Biochemist: The target is the cell division protein SepF from Fusobacterium.

Target sequence: MEKETSIVFLKPKRFEDCDDCVRYVAEDKIVNVNLKDLKEKDARRLYDYVHGAVYVKQAKLIDIGENIFCCVPKNINSEVKYNQGNTSKSNEEEEIIPFAK

Starting minibinder: MVVNIYLFELFLELKRRYPGAEVMILSATQLLVTVEGDEELYERVARTIRRFFRERKVVDNKIVEFGLPGGTRSILIQVPYRPGEDVEVDPSIN

Co-folded model of the target and the binder:
């Protein structure tokens, strides 16, 4: 039993590592997943697999960029902010999916 | 461990200025900052982070702020990776 919410940082090296990602999502942890070491096809499969778990838990998936996404459990408030002086043209914050870069 | 130079500079500044905050380097491009039960400290930390990037004209960074149980607040900071803007750092500094 965990006594506080923690942030888990994972850098899967193969698709089968998705089980660890999903386990932490199921435990209502904040899960930061770095897909950089995966081949493009496996990165997409893992992303979709974890996204299913996120949906079931009613969590939120945030695209961080640079092949990183963050899963935030339902009971955690989160807000994405950009540097104001650098993002005055911020109409495209939802376009990035970490499989086609 | 390899860390973006601006991220490492921010890490050192926050560790020095705000001993009440937990600061941890998570990757070459990610920093986590956590403040437990002190909203005023959190606001100062958050403002310093925004000023830091503004003053150095670091663009395309992303900041995610969390409201955690027990009055804990966390900030996840991601900077864009750029070859040639990194340093080697001993992981024990965390």
């Amino acid at each position: 039993m965990e006594k506080e919410t923690s942030i888990v940082f994972l850098k899967p090296k193969r698709f089968e590592d998705c089980d660890d990602c999903v386990r932490y999502v199921a435990e209502d942890k904040i899960v930061n997943v770095n897909l950089k070491d995966l081949k493009e096809k496996d990165a997409r499969r893992l992303y979709d697999y974890v996204h299913g778990a996120v949906y079931v838990k009613q969590a939120k998936l945030i695209d961080i960029g640079e092949n990183i996404f963050c899963c935030v459990p339902k009971n955690i408030n989160s807000e994405v902010k950009y540097n104001q002086g650098n993002t005055s043209k911020s109409n495209e914050e939802e376009e990035i999916i970490p499989f086609a870069k | 461990m390899v860390v973006n130079i601006y991220l490492f500079e921010l890490f050192l500044e926050l560790k020095r200025r705000y001993p009440g905050a937990e600061v941890m380097i998570l990757s070459a491009t990610q920093l986590l900052v956590t403040v437990e039960g002190d909203e005023e400290l959190y606001e100062r930390v958050a403002r310093t982070i925004r000023r830091f990037f503004r003053e150095r004209k670091v663009v395309d960074n992303k900041i995610v702020e969390f409201g955690l149980p027990g009055g804990t607040r966390s900030i996840l900071i991601q900077v864009p990776y750029r070859p040639g803007e990194d340093v080697e750092v001993d992981p024990s500094i965390n």

All structures and binding effects here are computed, not measured.

Does binding get better or worse with R50S+D60Q?

Structural biologist: Most likely neither, so the starting design remains the parent. Helix position 50 has no steady target contact as arginine or serine. Q60, on the binder's fourth strand, gains a contact with target Q84, to no evident benefit.

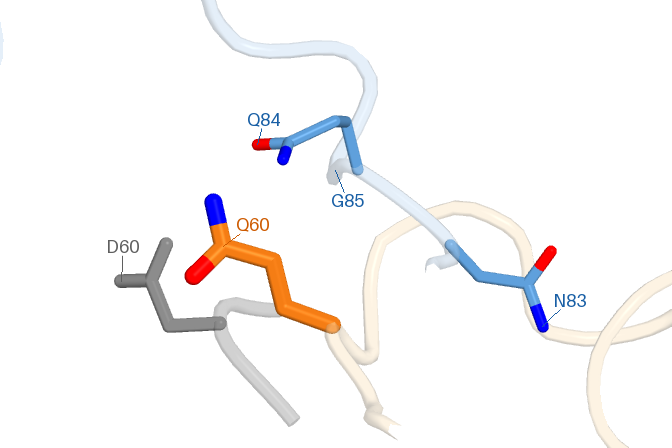
D60Q near target N83, Q84 and G85, with the old side chain gray, the new one orange and target residues blue. The close-ups each come from a single predicted structure, whose polar contacts are dashed; the text goes by what most predictions agree on, which may be fewer bonds.

Biochemist: Is I63E+V64N expected to enhance or reduce affinity?

Structural biologist: Expected to reduce it greatly. In the parent, I63 pairs its backbone with target K81, and V64 lies against target I62 and V80. The variant cannot be placed reliably. Polar side chains may suit this greasy strand pairing poorly, though neither change is tested alone.

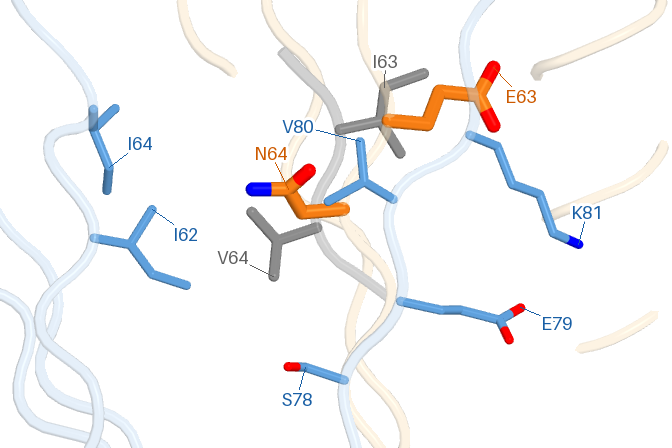
I63E+V64N with target I62, V80 and K81.

Biochemist: Tell me what F53Q+V58L does to affinity.

Structural biologist: It is predicted to lower it. The binder's helix residue F53 and loop residue V58 only graze target N83. The variant has no dependable pose, and such light contacts don't explain why.

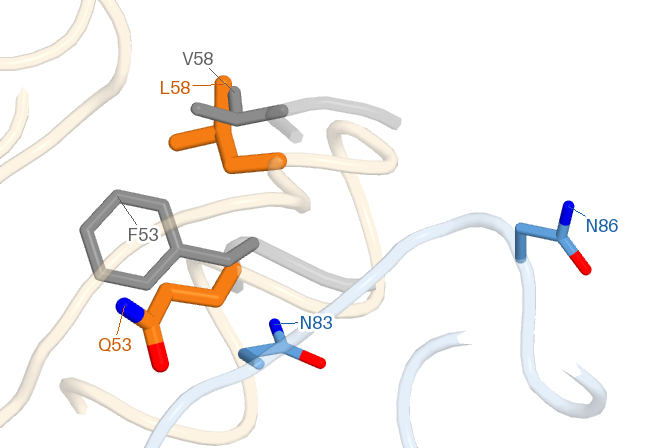
F53Q+V58L near target N83 and N86.

Biochemist: Give me a call on R50L+R54S: keep, cut or indifferent?

Structural biologist: Indifferent; predicted binding is flat, and the parent stays. Neither helix position holds a steady target contact before or after, so these arginines appear dispensable.

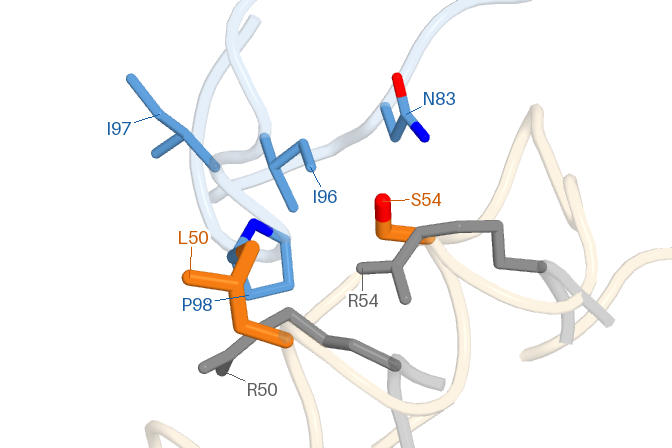
R50L+R54S with target N83, I96, I97 and P98.

Biochemist: Is binding better or worse with G67K+Q78H?

Structural biologist: Much better, most likely, and this becomes the parent. On the binder's fifth strand, Q78 rests against target I64. Histidine keeps that contact and adds packing and a hydrogen bond with target E66, plausibly because its ring offers both a flat face and a donor. K67 retains glycine's backbone bond to target N77, and binder L76 now meets target F9. This trial alone cannot divide the credit.

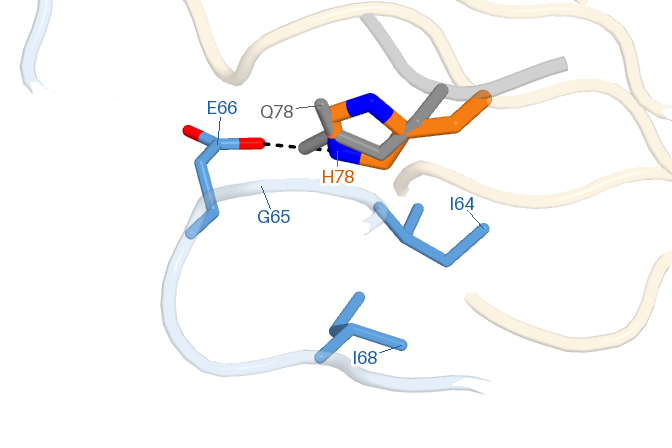
Q78H with target I64, E66 and I68.

Biochemist: Should H78S+Y81N enhance affinity or reduce it?

Structural biologist: It is expected to reduce it. Serine loses target E66 and hardly reaches target I64. Binder position 81 bonds to that same E66 through its backbone with either residue, so the missing histidine is the likelier cause. A new salt bridge from binder E36 to target K3 doesn't compensate.

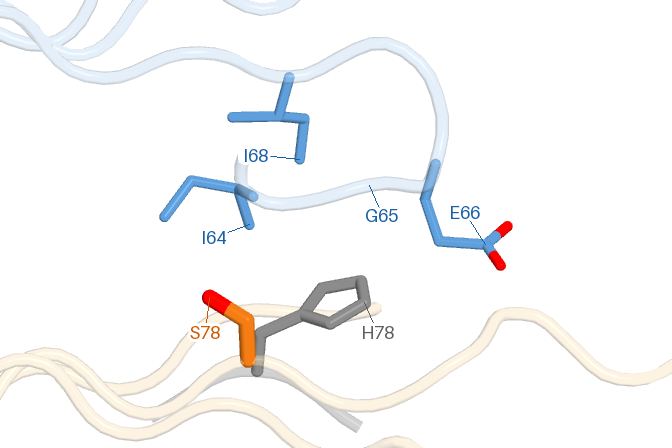
H78S with target I64, E66 and I68.

Biochemist: What does E65V+H78A do to affinity?

Structural biologist: It lowers predicted affinity sharply. V65 keeps the backbone pairing with target E79 but cannot make glutamate's salt bridge to target K81. A78 gives up target E66 and most contact with target I64, while binder L76 leaves target F9. These losses may add up.

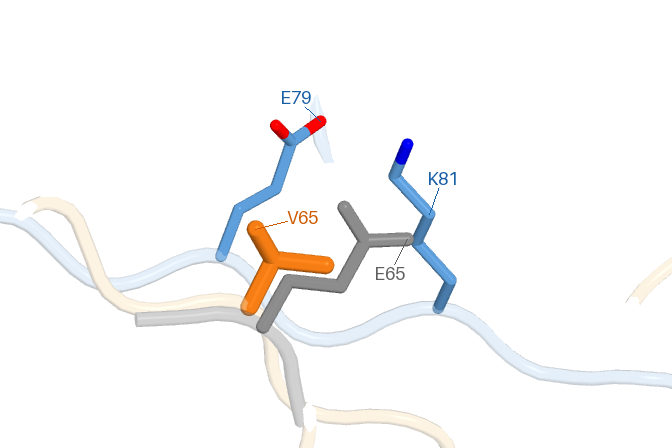
E65V with target E79 and K81.

Biochemist: Keep, cut or indifferent on L32A+V58A?

Structural biologist: Cut; modelled binding worsens. L32, on the binder's third strand, covers target F9, which alanine scarcely reaches. A58 loses only a glancing contact with target N83, so I suspect the uncovered aromatic ring matters more.

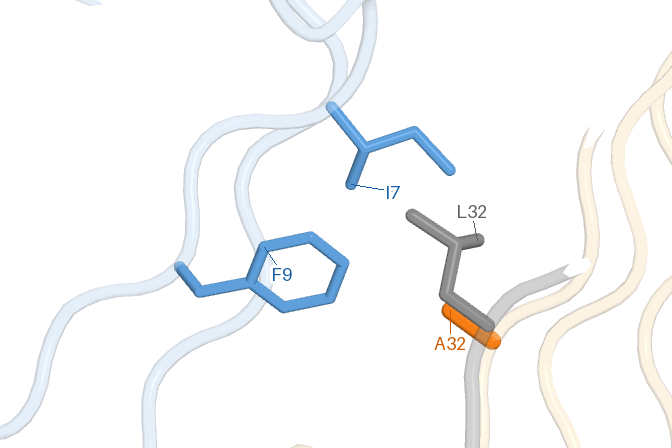
L32A with target I7 and F9.

Biochemist: Does K62M+I63Y make binding worse or better?

Structural biologist: Better, most likely, and both changes join the parent. M62 gives up lysine's hydrogen bond to the backbone of target D63 but stays against target I64, V80 and Y82, a hydrophobic patch that may prefer an uncharged chain. Y63 keeps the backbone pairing and adds packing along target K81, Y82 and N83. Nearby, binder V59 and D60 pick up target Q84 and N83, respectively. Either change could be responsible.

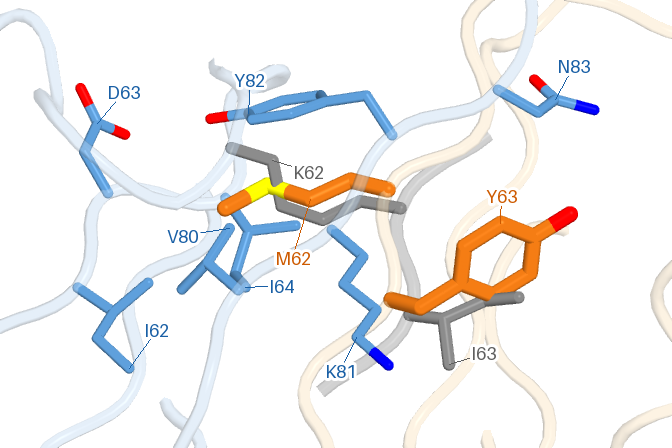
K62M+I63Y with target D63, I64, V80, K81, Y82 and N83.

Biochemist: Would you expect N61S+L76I to be enhancing or reducing?

Structural biologist: I expect reduced affinity. S61 keeps the strand pairing with target N83 but loses asparagine's packing and additional hydrogen bond there. Binder V59 loses target Q84, and binder D60 loses a bond to target N83. Isoleucine at binder position 76 still meets target F9, which points tentatively to position 61.

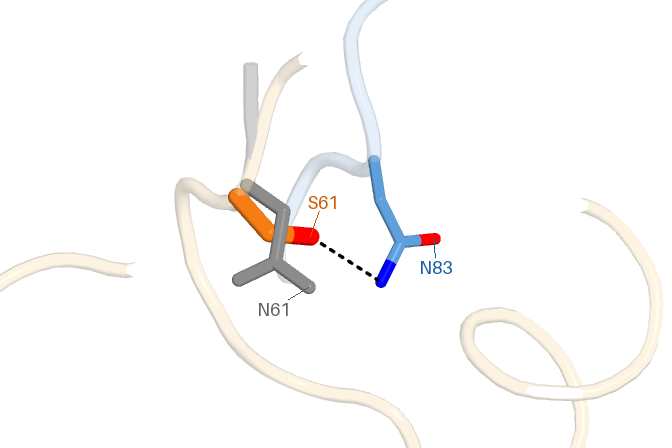
N61S with target N83.

Biochemist: Tell me how E65Y+P80R affects affinity.

Structural biologist: It leaves predicted affinity about unchanged, so the parent stands. Y65 keeps its backbone bond to target E79 and trades the salt bridge with target K81 for contacts with target P98 and F99. Binder Y42 also reaches that tail, so gains may offset losses. Binder position 80 just brushes target E66 either way.

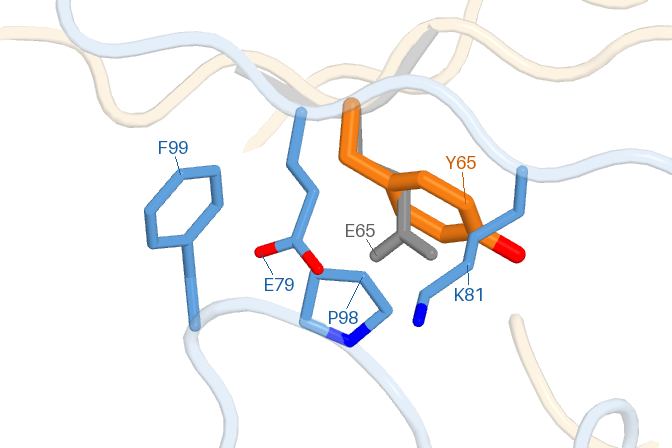
E65Y, with the old binder laid onto the new pose, near target E79, K81, P98 and F99.

Biochemist: What's your call on Y63L+H78Q?

Structural biologist: Cut; computed binding is far worse. L63 preserves the backbone pairing but loses the ring's contacts with target K81, Y82 and N83. Q78 retains target I64 and lets go of target E66. Both rings probably help, though their shares are unresolved.

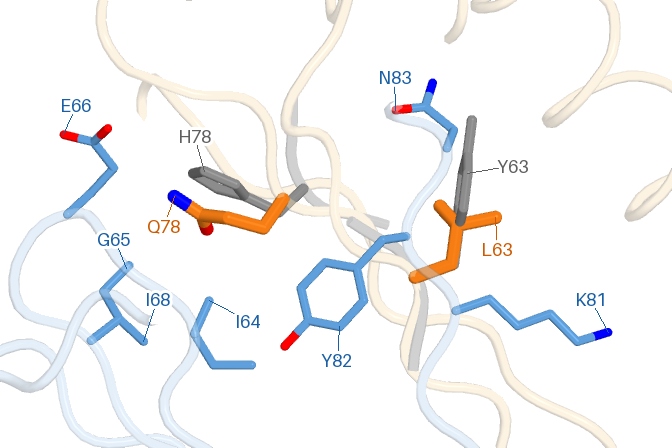
Y63L+H78Q with target I64, E66, K81, Y82 and N83.

Biochemist: Does binding get better or worse with N61L+L76I?

Structural biologist: Much worse, most likely. L61 still pairs with and touches target N83, but binder positions 58, 60 and 61 each lose a hydrogen bond to it. Binder I76 slips off target F9. Since the N61S trial also carries L76I, leucine seems less suitable than serine at 61, perhaps because it disturbs this polar network.

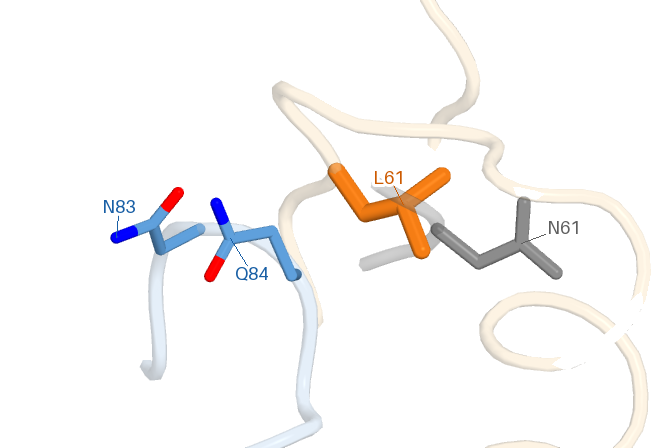
N61L with target N83 and Q84.

Biochemist: Is F66Y+P69D likely to enhance or reduce affinity?

Structural biologist: Expected to reduce it severely, with no trustworthy pose. Binder F66 sits among target I7, I30, V72, I76 and S78, a mostly hydrophobic pocket where a hydroxyl could be costly to bury. Binder P69 skims target E4, T5 and I76, so aspartate might also meet charge repulsion.

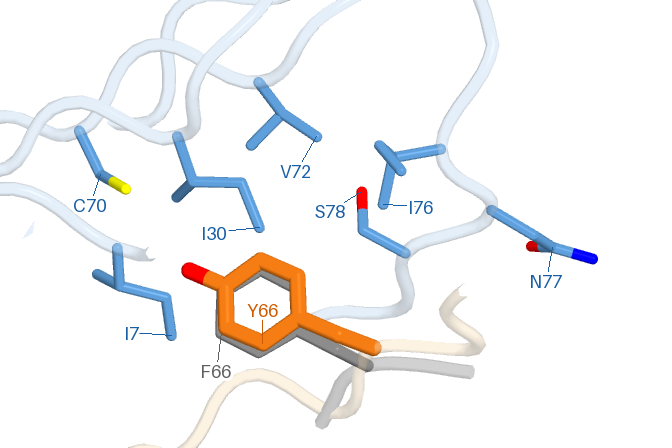
F66Y with target I7, I30, V72, I76 and S78.

Biochemist: What happens to affinity with L68Y+P80E?

Structural biologist: It is predicted to fall. L68 touches target I76; tyrosine adds target E4, T5 and I30, including a hydrogen bond to the T5 backbone. However, binder L32 loses target F9, binder V59 loses target Q84, and E80 brings a like charge near target E66. Those costs may outweigh the gains, but the contacts don't settle it.

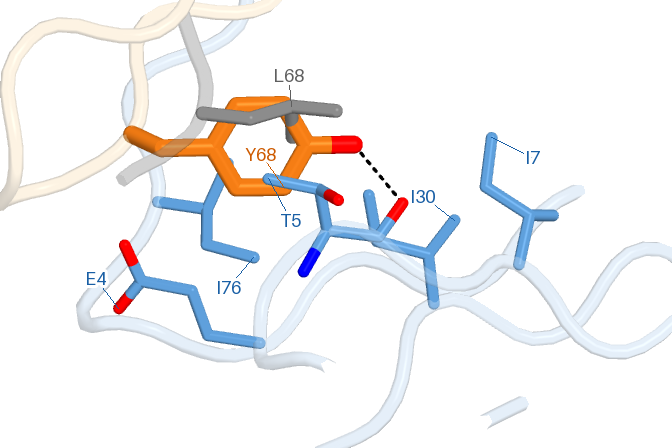
L68Y with target E4, T5, I30 and I76.

Biochemist: Keep, cut or indifferent for S74K+H78P?

Structural biologist: Cut; predicted binding worsens greatly, and the placement is uncertain. Proline removes the histidine that engages target I64 and E66 and, lacking a backbone NH, may disrupt the fifth strand. Lysine adds bulk and charge where serine lightly touches target I7.

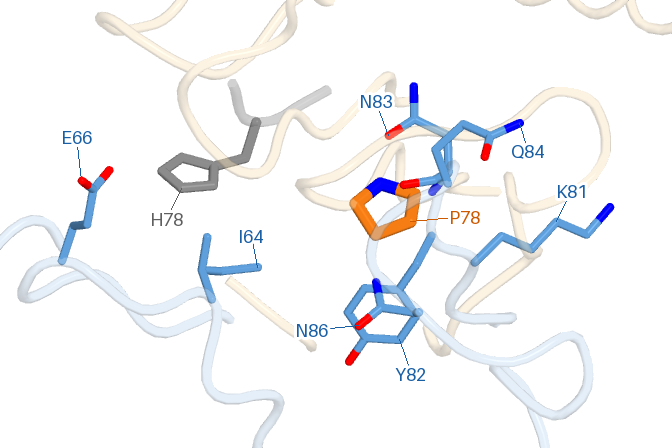
H78P, with the variant laid onto the parent's pose, near target I64, E66 and Y82.

Biochemist: With L32V+F66W, is binding worse or better?

Structural biologist: Far worse, most likely. V32 keeps target F9 but loses target I7. W66 retains phenylalanine's partners and adds target C70, while binder Q30 loses its hydrogen bond to target N32. The larger ring may crowd the pocket, although the shorter valine could also be to blame.

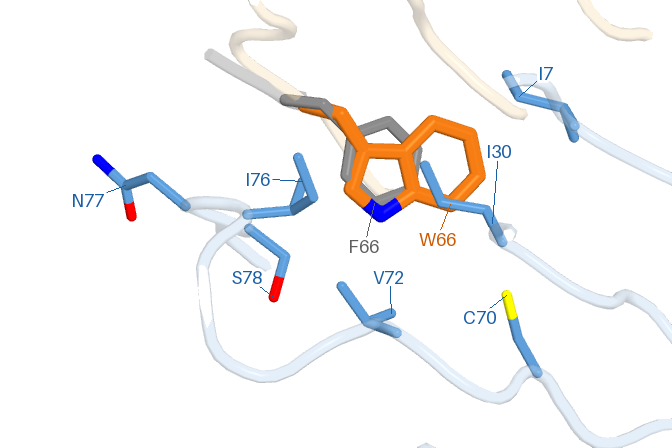
F66W with target I7, I30, C70, V72 and I76.

Biochemist: Is M62D+F66A expected to enhance or reduce affinity?

Structural biologist: Expected to reduce it drastically, and no reliable complex emerges. Aspartate puts a charge where methionine meets target I64, V80 and Y82, and alanine would leave the pocket around target I30 and V72 largely empty. Both hydrophobic anchors are probably compromised.

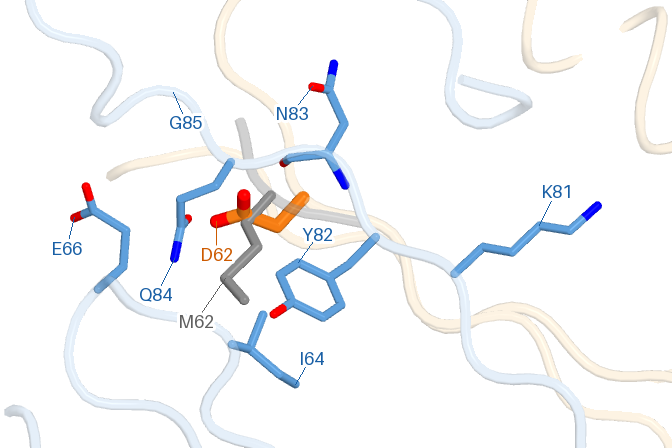
M62D with target I64, E66, K81 and Y82.

Biochemist: Which design ranks best overall?

Structural biologist: The one carrying K62M+I63Y+G67K+Q78H. It is predicted to bind far better than the start, with a confidently modelled interface.

Its sequence: MVVNIYLFELFLELKRRYPGAEVMILSATQLLVTVEGDEELYERVARTIRRFFRERKVVDNMYVEFKLPGGTRSILIHVPYRPGEDVEVDPSIN

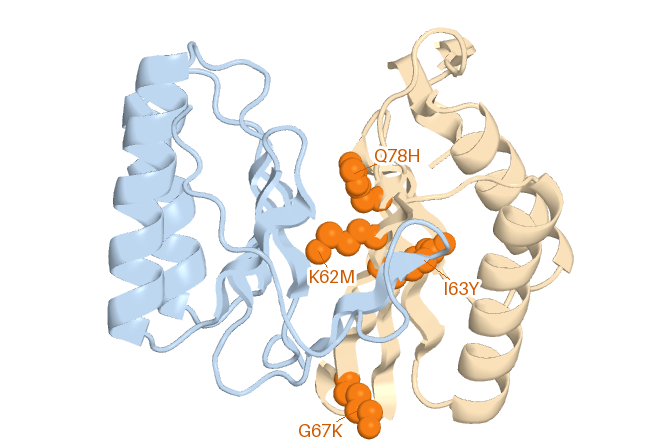
The whole final complex, with the target pale blue, the binder pale orange and the side chains of K62M+I63Y+G67K+Q78H as orange spheres.

Biochemist: What does this target want from a binder?

Structural biologist: The predictions favor a strand whose backbone pairs with target N83, K81, E79 and N77, here through binder positions 61, 63, 65 and 67. Along it, they favor asparagine at 61, a hydrophobic chain such as methionine at 62, tyrosine at 63, nonpolar valine at 64 and phenylalanine in the pocket at 66. On the other strands, they favor leucines at 32 and 76 against target F9, and histidine at 78 spanning target I64 and E66.

Binder positions 50, 54 and 60 look tolerant, and 65 accepts tyrosine. The predictions argue against acidic residues at 62 or 63, leucine at 61, shortening L32, and replacing F66 or H78. Because the changes come in pairs, these single-position preferences remain inferences.